The target is a YokE-like PH domain-containing protein from Clostridium, and the sequence used here may be a single domain of it.

Target sequence: MLTKVEKLLEISKKGFESNEEIVHYIYGAYEKVFNGKSTLRTGILIATNKKIRFCSKRFFTVFNDVVEYEDLYNVELSQEKFGDKVFIHCKKQSCSMRFVEDQNLIKFVDFIKENKGKRKQQLKD

The binding site spreads over several strands and loops, with a small contribution from a helix. The binder is an antibody Fv of 226 residues, whose VH and VL chains are each numbered sequentially rather than by an antibody convention.

Starting design: VH: QVQLVQSGAEVKKPGASVKVSCKAFGYTFTYHNIHWVRQAPGQGLEWVGWIRPKSGGANYAQKFQGRVTMTRDTSISTAYMELSRLRSDDTAVYYCARMIASELSFDIWGQGTMVTVSS VL: DIQMTQSPSSVSASVGDRVTIACRASESILELLNWYQQRPGKAPQLLIYAADQLASGVPSRFSGSGSGTDFTLTINSLQPEDFATYYCQQAWGEAVTFGGGTKLEIK

Folding the sequences together gives this model.
């Protein structure tokens, strides 16, 4: 029987490009704030060799979101009450993963920092 | 197979202290916070506080500030709650519970430790 | 602290009945509301997280709904093992708080 994380990874892979591979992922609460209103979804944030993807599923509805490395200009890691927060600063719409408790968090953040700002042709196939 | 196993029941007199243990099995102890929740006979659930096992940092509900200390020993995957200056209204079952931080939920609970405070 | 108000405090029902339990938060907790079942003499068990997500192994007769401040737990076609006390819980605020509980008794 697959875990909730394993199920979400399988769902997300269905939308991958050719030669797109998972490098790191973290589980947490994905937050976007627009006009002071917060939306929050639990799921996985996946760093691939091509882009950052978020995937969650509630009943029959799959939610996917994408952050292009080209759009990302900074990543901040901070501690909050019950876990860690990864804030992803983007030119268009910033987002965060909240309440993260994952052994791969540092590797995830470091990988994203290494690839911030890279255009699609600069990303390794 | 993921489980939290607590120490046995305690009977104490007013003014004493009690220390309850909570041993984790089947997961990496330092990856998840441990909370303590108590339940007086016939009553609801009351949060006591929590500890982050990786750092040892702890936070307590205001009602228990100054009387409770939460610690852990990562080498044996065990969390502890010590409550001092016991009084009769501290009589309760004390539970430890693992938090899944992204959901702010308690997915695994210990079996509970009855602490009876009687004169 | 965010107060959690459960209603009713108790309910009598028969096997096969449909039961709805309400939980109200004193301020918005988004969808971060959890439900627990506690059978007599046992530790609580997680039933529902994030308002409407069933925990692993929980029967489909349980469902949750709500967001913001108003939440419900529904049990369809009540079974003998469902006679227990149910608690809602939040940790969005500074302190973790639980509702006062709803005892579900056999009629």
């Amino acid at each position: 029987m697959l875990t909730k994380v394993e199920k979400l990874l399988e769902i997300s892979k269905k939308g991958f490009e050719s030669n797109e591979e998972i490098v790191h992922y973290i589980y947490g609460a994905y937050e976007k704030v627009f006009n002071g209103k917060s939306t929050l979804r639990t799921g996985i944030l996946i760093a691939t060799n091509k882009k950052i993807r978020f995937c969650s599923k509630r009943f029959f509805t799959v939610f996917n979101d994408v952050v292009e490395y080209e759009d990302l200009y900074n990543v901040e890691l901070s501690q909050e009450k019950f876990g860690d927060k990864v804030f992803i600063h983007c030119k268009k719409q910033s987002c965060s993963m909240r309440f993260v408790e994952d052994q791969n968090l540092i590797k995830f953040v470091d990988f994203i920092k290494e690839n911030k700002g890279k255009r699609k042709q600069q990303l390794k196939d | 197979q993921v489980q939290l196993v607590q120490s046995g029941a305690e009977v104490k007199k007013p003014g004493a202290s009690v220390k309850v243990s909570c041993k984790a099995f089947g997961y990496t102890f330092t990856y998840h916070n441990i909370h303590w929740v108590r339940q007086a006979p016939g009553q609801g659930l009351e949060w006591v506080g929590w500890i982050r096992p990786k750092s040892g940092g702890a936070n307590y509900a205001q009602k228990f500030q100054g009387r409770v200390t939460m610690t852990r020993d990562t080498s044996i995957s065990t969390a502890y709650m010590e409550l001092s200056r016991l009084r009769s209204d501290d009589t309760a079952v004390y539970y430890c519970a693992r938090m899944i931080a992204s959901e702010l939920s308690f997915d695994i609970w210990g079996q509970g430790t009855m602490v009876t405070v009687s004169s | 602290d965010i107060q959690m108000t459960q209603s009713p405090s108790s309910v009598s029902a028969s096997v096969g009945d449909r039961v709805t339990i309400a939980c109200r938060a004193s301020e918005s907790i988004l969808e971060l509301l959890n439900w627990y079942q506690q059978r007599p003499g046992k530790a609580p068990q997680l039933l529902i997280y994030a308002a409407d997500q069933l925990a692993s192994g929980v029967p489909s007769r349980f469902s949750g709904s709500g967001s913001g401040t108003d939440f419900t737990l529904t049990i369809n076609s009540l079974q003998p093992e469902d006679f227990a006390t149910y608690y809602c819980q939040q940790a969005w605020g500074e302190a973790v708080t639980f509702g006062g509980g709803t005892k579900l008794e056999i009629k």

All structures and outcomes here are determined computationally, not measured by experiment. In the starting model, VH residues gather around the target's aromatic Phe82 and Phe99, and CDR-H3 also reaches target Tyr27, Gly28 and Lys4. VL meets target Leu40, Arg58 and Lys81, among others. Each mutant is built on and compared with the working design, meaning the best one so far.

## Mutant 1: VL position 49

Problem: What is the effect of asparagine in place of Tyr49 in the VL framework?

Solution: The calculation is indifferent. Tyr49 hydrogen-bonds to Lys4 on a target helix, whereas the shorter asparagine scarcely reaches it. That bond seems to matter little, perhaps because VH Glu103 already offers the lysine a salt bridge. The working design keeps tyrosine.

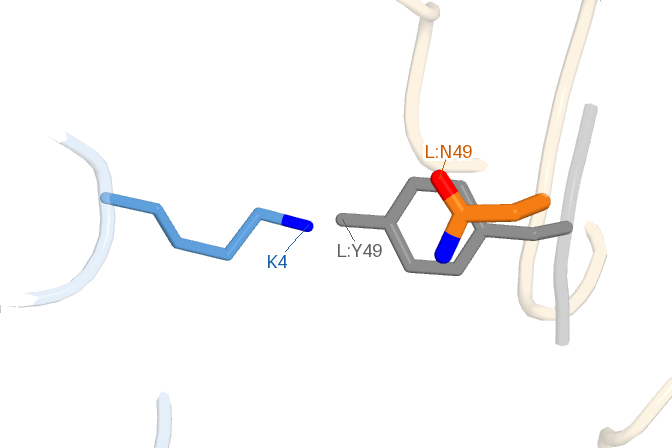
Asparagine (orange) in place of VL Tyr49 (gray), with target Lys4 (blue). Here and below, any dashes link polar atoms that lie close in one sampled model; the text counts only contacts that most of the models share.

## Mutant 2: VH position 104

Problem: How does the design fare with valine in place of VH Leu104, in CDR-H3?

Solution: This mutant is strongly disfavored by the calculation. Leucine rests against target Phe82 and Phe99, and with valine the complex cannot be modelled reliably. Both side chains are hydrophobic, but valine is shorter and branches closer to the backbone, so it may fail to reach both rings. Leucine stays.

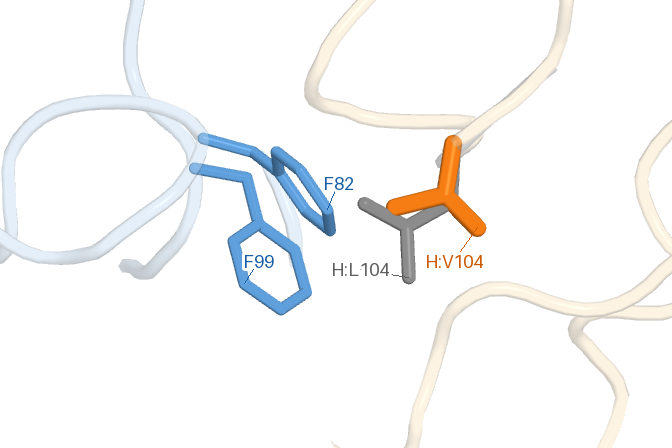
Valine in place of VH Leu104, with target Phe82 and Phe99.

## Mutant 3: VL position 92

Problem: What follows from arginine in place of VL Trp92, in CDR-L3?

Solution: The calculation disfavors it by a wide margin. Tryptophan lies against target Arg98 and Phe99, while the mutant yields no dependable arrangement to inspect. A plausible reading is that arginine removes a broad nonpolar surface and brings positive charge toward the target's own arginine. The change is dropped.

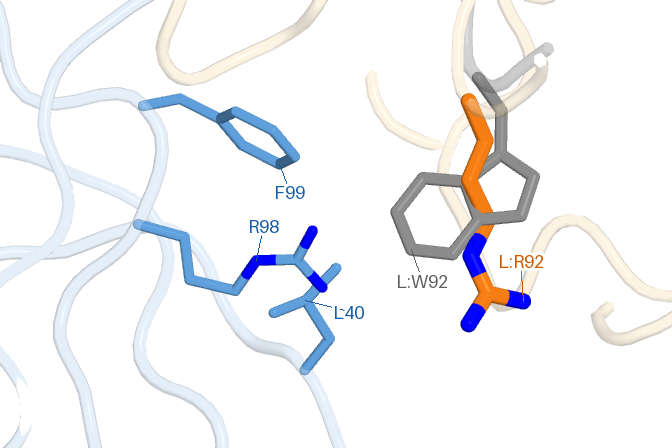
Arginine in place of VL Trp92, with target Leu40, Arg98 and Phe99.

## Mutant 4: VL position 52

Problem: Where does methionine in place of VL Asp52, in CDR-L2, leave the design?

Solution: It is neither favored nor disfavored. Aspartate forms a salt bridge with target Arg58, while methionine simply leans on that residue, and the hydrogen bond from the VL Ala50 backbone to the arginine also goes. Nonpolar contact may make up for the lost polar interactions. Aspartate is retained.

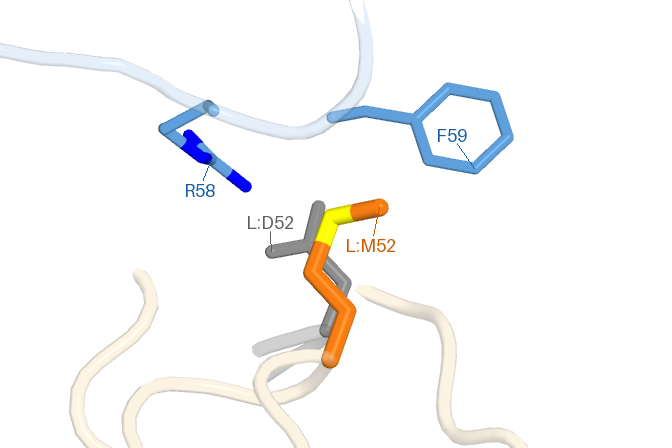
Methionine in place of VL Asp52, with target Arg58 and Phe59.

## Mutant 5: VH position 102 and VL position 31

Problem: What happens with tyrosine in place of VH Ser102, in CDR-H3, together with tyrosine in place of VL Glu31, in CDR-L1?

Solution: The pair comes out about level with the working design. VH Tyr102 keeps serine's contact with target Tyr27 and Gly28 and adds Thr42, but loses the backbone-to-backbone hydrogen bond with target Phe99. VL Glu31 only grazes target Leu40 and Arg58, whereas Tyr31 settles against both and hydrogen-bonds to the backbone of Leu40 and to the backbone and side chain of Thr42. Gains and losses may cancel, though the effects cannot be separated. Neither change is kept.

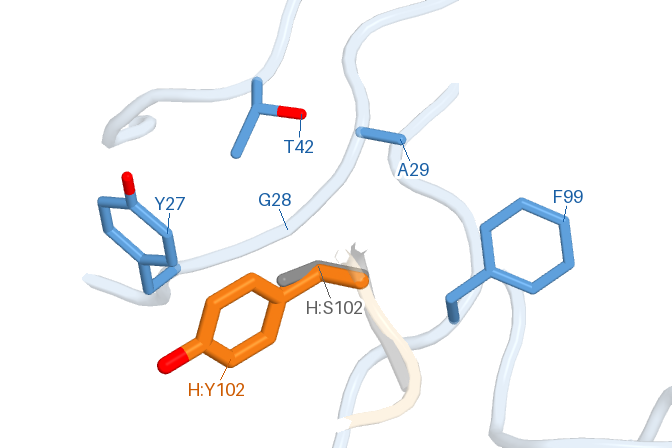
Tyrosine in place of VH Ser102, with target Tyr27, Gly28, Ala29, Thr42 and Phe99.

## Mutant 6: VH position 35

Problem: How does glutamine in place of VH His35, in CDR-H1, compare?

Solution: The calculation shows no real preference. Histidine sits against target Phe82, which glutamine hardly meets, and VH Asn33 loses its hydrogen bond to the Phe82 backbone. The other VH residues around that ring may cover it well enough. Histidine remains.

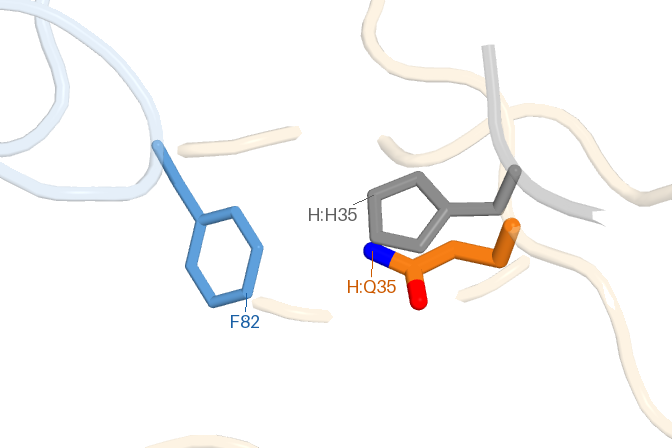
Glutamine in place of VH His35, with target Phe82.

## Mutant 7: VL position 30

Problem: What does tyrosine in place of VL Leu30 do in CDR-L1?

Solution: It is favored by the calculation. Leucine contacts target Leu40, and tyrosine extends that contact along the strand to Ser38. Elsewhere, VL Glu31 comes to rest on target Arg58, while VH Asn33 loses its bond to the backbone of target Phe82. The larger, flat ring probably helps by covering more of the strand. Tyr30 enters the working design.

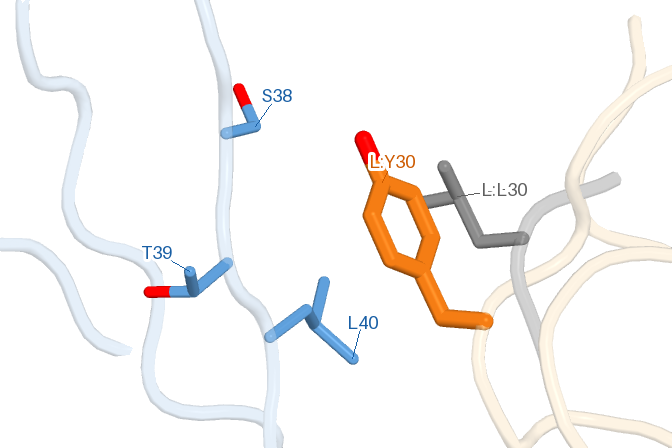
Tyrosine in place of VL Leu30, with target Ser38, Thr39 and Leu40.

## Mutant 8: VH position 102

Problem: What is the result of alanine in place of VH Ser102, in CDR-H3?

Solution: The calculation favors it strongly. In the working design, serine touches target Tyr27 and shares a backbone hydrogen bond with Phe99. Alanine preserves both, also meets target Gly28, and bonds through its backbone to target Thr42. Next door, VH Glu103 now lies against target Tyr27 and hydrogen-bonds to it, and VH Asn33 recovers its bond to the target Phe82 backbone.

Burying a hydroxyl without a partner is costly, so removing it may let the loop sit more snugly on the strands. Ala102 is carried forward.

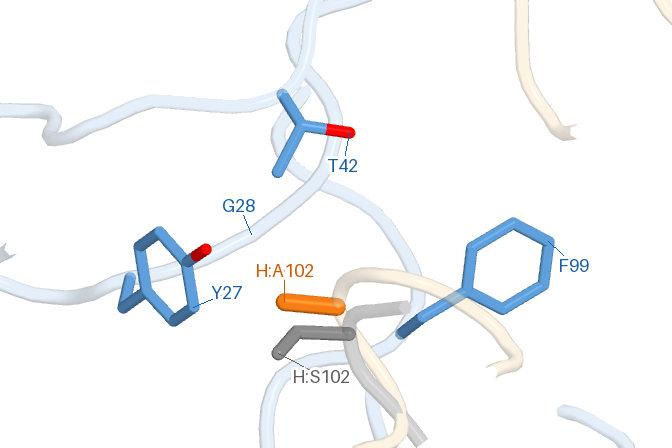
Alanine in place of VH Ser102, with target Tyr27, Gly28, Thr42 and Phe99.

## Mutant 9: VL position 55

Problem: How does the design respond to glutamate in place of VL Ala55, in CDR-L2?

Solution: Its computed standing hardly moves. Alanine has no consistent contact with the target, while glutamate forms a salt bridge with target Lys4. Charged groups give up favorable interactions with water when they pair, which may offset the gain. The working design keeps alanine.

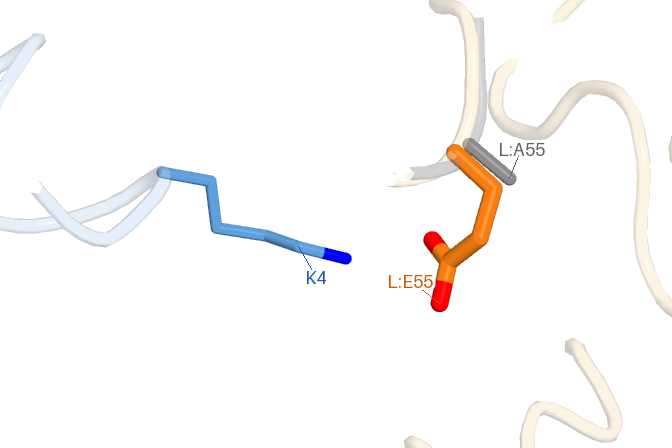
Glutamate in place of VL Ala55, with target Lys4.

## Mutant 10: VH position 33 and VL position 92

Problem: What comes of aspartate in place of VH Asn33, in CDR-H1, combined with leucine in place of VL Trp92, in CDR-L3?

Solution: Together they are favored by the calculation. Asn33 hydrogen-bonds to target Glu101 and the Phe82 backbone; aspartate loses these bonds and puts a negative charge near Glu101. In the working design Trp92 touches target Leu40, Arg98 and Phe99, and leucine keeps only the hydrophobic Leu40 and Phe99. VL Tyr30 also gains contact with target Thr39.

These contacts do not readily explain the improvement. Leucine may suit the nonpolar patch, but neither change is tested alone, so neither can take the credit. Both join the working design.

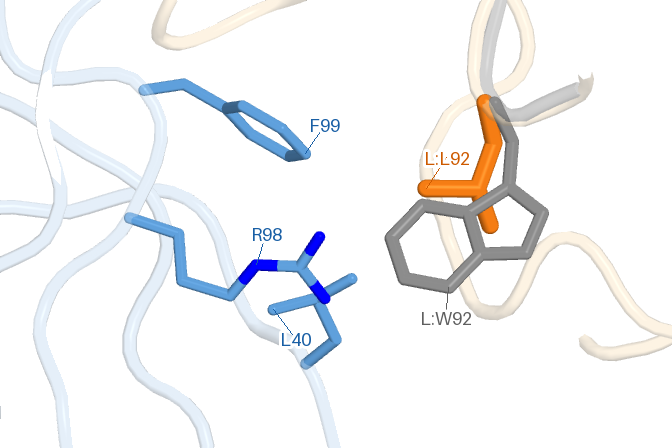
Leucine in place of VL Trp92, with target Leu40, Arg98 and Phe99.

## Mutant 11: VH position 31

Problem: What is the effect of methionine in place of VH Tyr31, in CDR-H1?

Solution: The calculation rates the two about equally. Tyrosine rests on Gln103 in a target loop, and flexible methionine touches both that residue and target Asp102. The wider contact brings no evident benefit, and tyrosine stays.

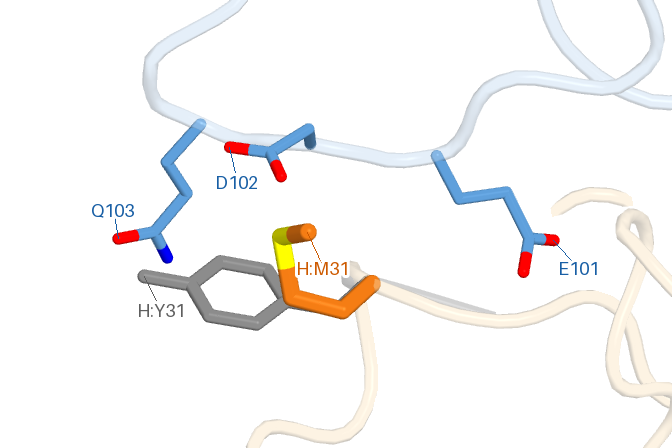
Methionine in place of VH Tyr31, with target Glu101, Asp102 and Gln103.

## Mutant 12: VH position 31

Problem: How does isoleucine in place of VH Tyr31 fare?

Solution: Again, neither is favored. Isoleucine meets target Gln103 as tyrosine does. Since aromatic, flexible and branched side chains perform alike, this contact appears insensitive to shape. The working design is unchanged.

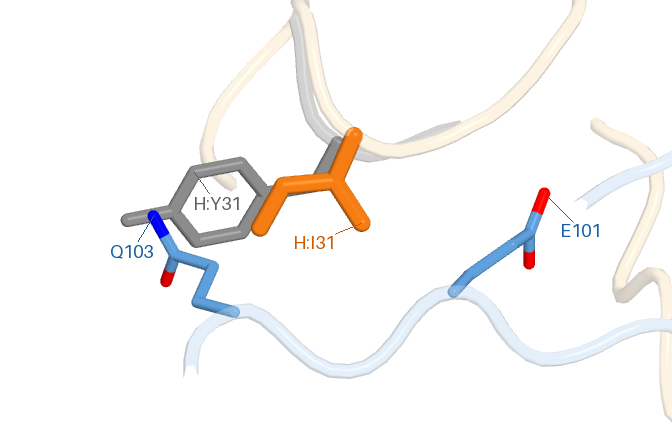
Isoleucine in place of VH Tyr31, with target Glu101 and Gln103.

## Mutant 13: VH position 99

Problem: What happens with phenylalanine in place of VH Met99, in CDR-H3?

Solution: The change is essentially neutral in the calculation. Either side chain lies against target Phe82, which suggests that nonpolar contact suffices here and an aromatic partner adds little. Methionine is kept.

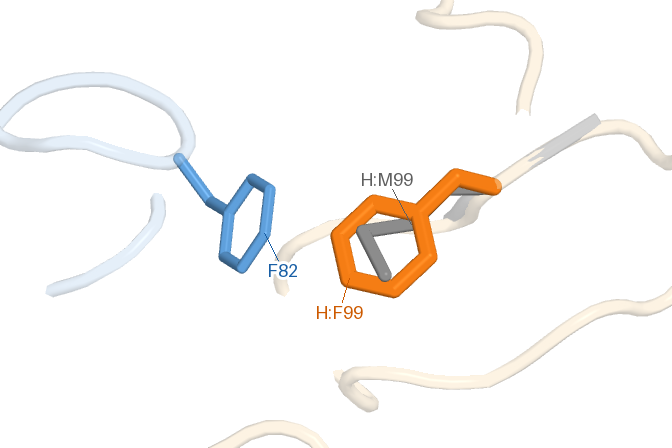
Phenylalanine in place of VH Met99, with target Phe82.

## Mutant 14: VH position 102

Problem: Where does glutamate in place of VH Ala102, in CDR-H3, leave the design?

Solution: It is heavily disfavored by the calculation. Glutamate keeps the contact with target Tyr27 and the backbone bond with Phe99, and gains a salt bridge to target Lys4. However, it loses target Gly28 and Thr42 and sits near the like-charged target Glu101. VH Ala101 parts from target Phe99, and VH Glu103 loses its bond to target Tyr27.

There are apparent compensations: VL Glu31 bonds to target Thr42, the VL Gly66 backbone bonds to target Arg58, and VH Asp33 is no longer close to target Glu101. The disturbed seating of CDR-H3 probably outweighs them. Size alone is an unlikely cause, since tyrosine is tolerated here in a paired mutant, so charge may contribute. Alanine stays.

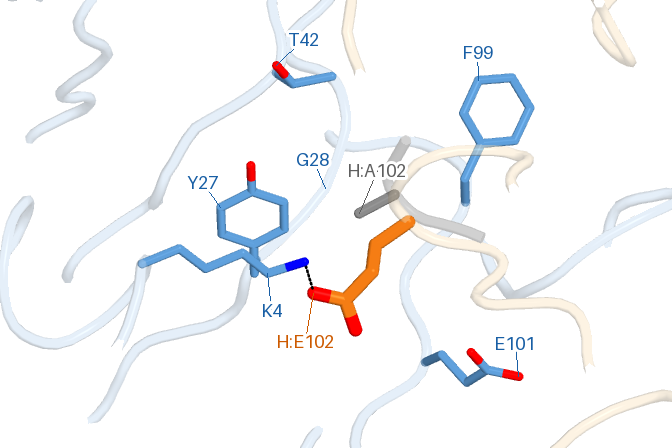
Glutamate in place of VH Ala102, with target Lys4, Tyr27, Gly28, Thr42, Phe99 and Glu101.

## The resulting design

The best design of the series carries VH Asp33 and Ala102 with VL Tyr30 and Leu92. The calculation strongly favors it over the start, and its interface is predicted with confidence.

Final design: VH: QVQLVQSGAEVKKPGASVKVSCKAFGYTFTYHDIHWVRQAPGQGLEWVGWIRPKSGGANYAQKFQGRVTMTRDTSISTAYMELSRLRSDDTAVYYCARMIAAELSFDIWGQGTMVTVSS VL: DIQMTQSPSSVSASVGDRVTIACRASESIYELLNWYQQRPGKAPQLLIYAADQLASGVPSRFSGSGSGTDFTLTINSLQPEDFATYYCQQALGEAVTFGGGTKLEIK

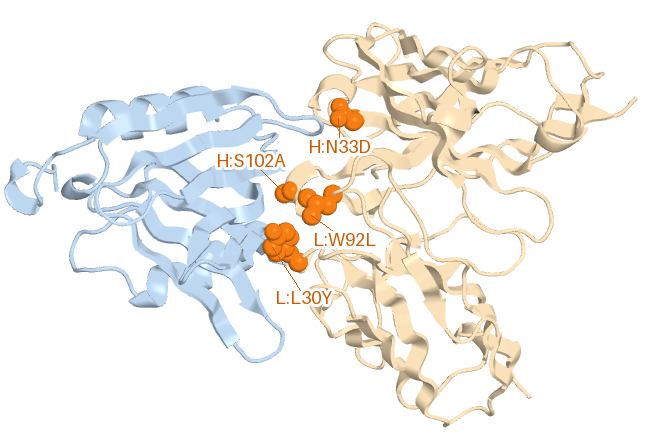
The whole final complex, with the target in pale blue, the binder in pale orange and side chains that differ from the start as orange spheres.

## What this target wants

The predictions favor nonpolar cover for target Phe82, Phe99 and Leu40, with CDR-H3 fitted closely to the strands. They prefer leucine at VH 104 to span the phenylalanines, alanine at VH 102 beside target Tyr27 and Gly28, and tyrosine at VL 30 along target Ser38 to Leu40. VL 92 appears to need a hydrophobic side chain, with leucine tested and favored only alongside VH Asp33.

There is more latitude at VH 31, 35 and 99 and at VL 49, 52 and 55, where even adding or removing a salt bridge makes little computed difference. The predictions argue against shortening VH 104 to valine, placing arginine at VL 92 near target Arg98, and placing glutamate at VH 102 near target Glu101.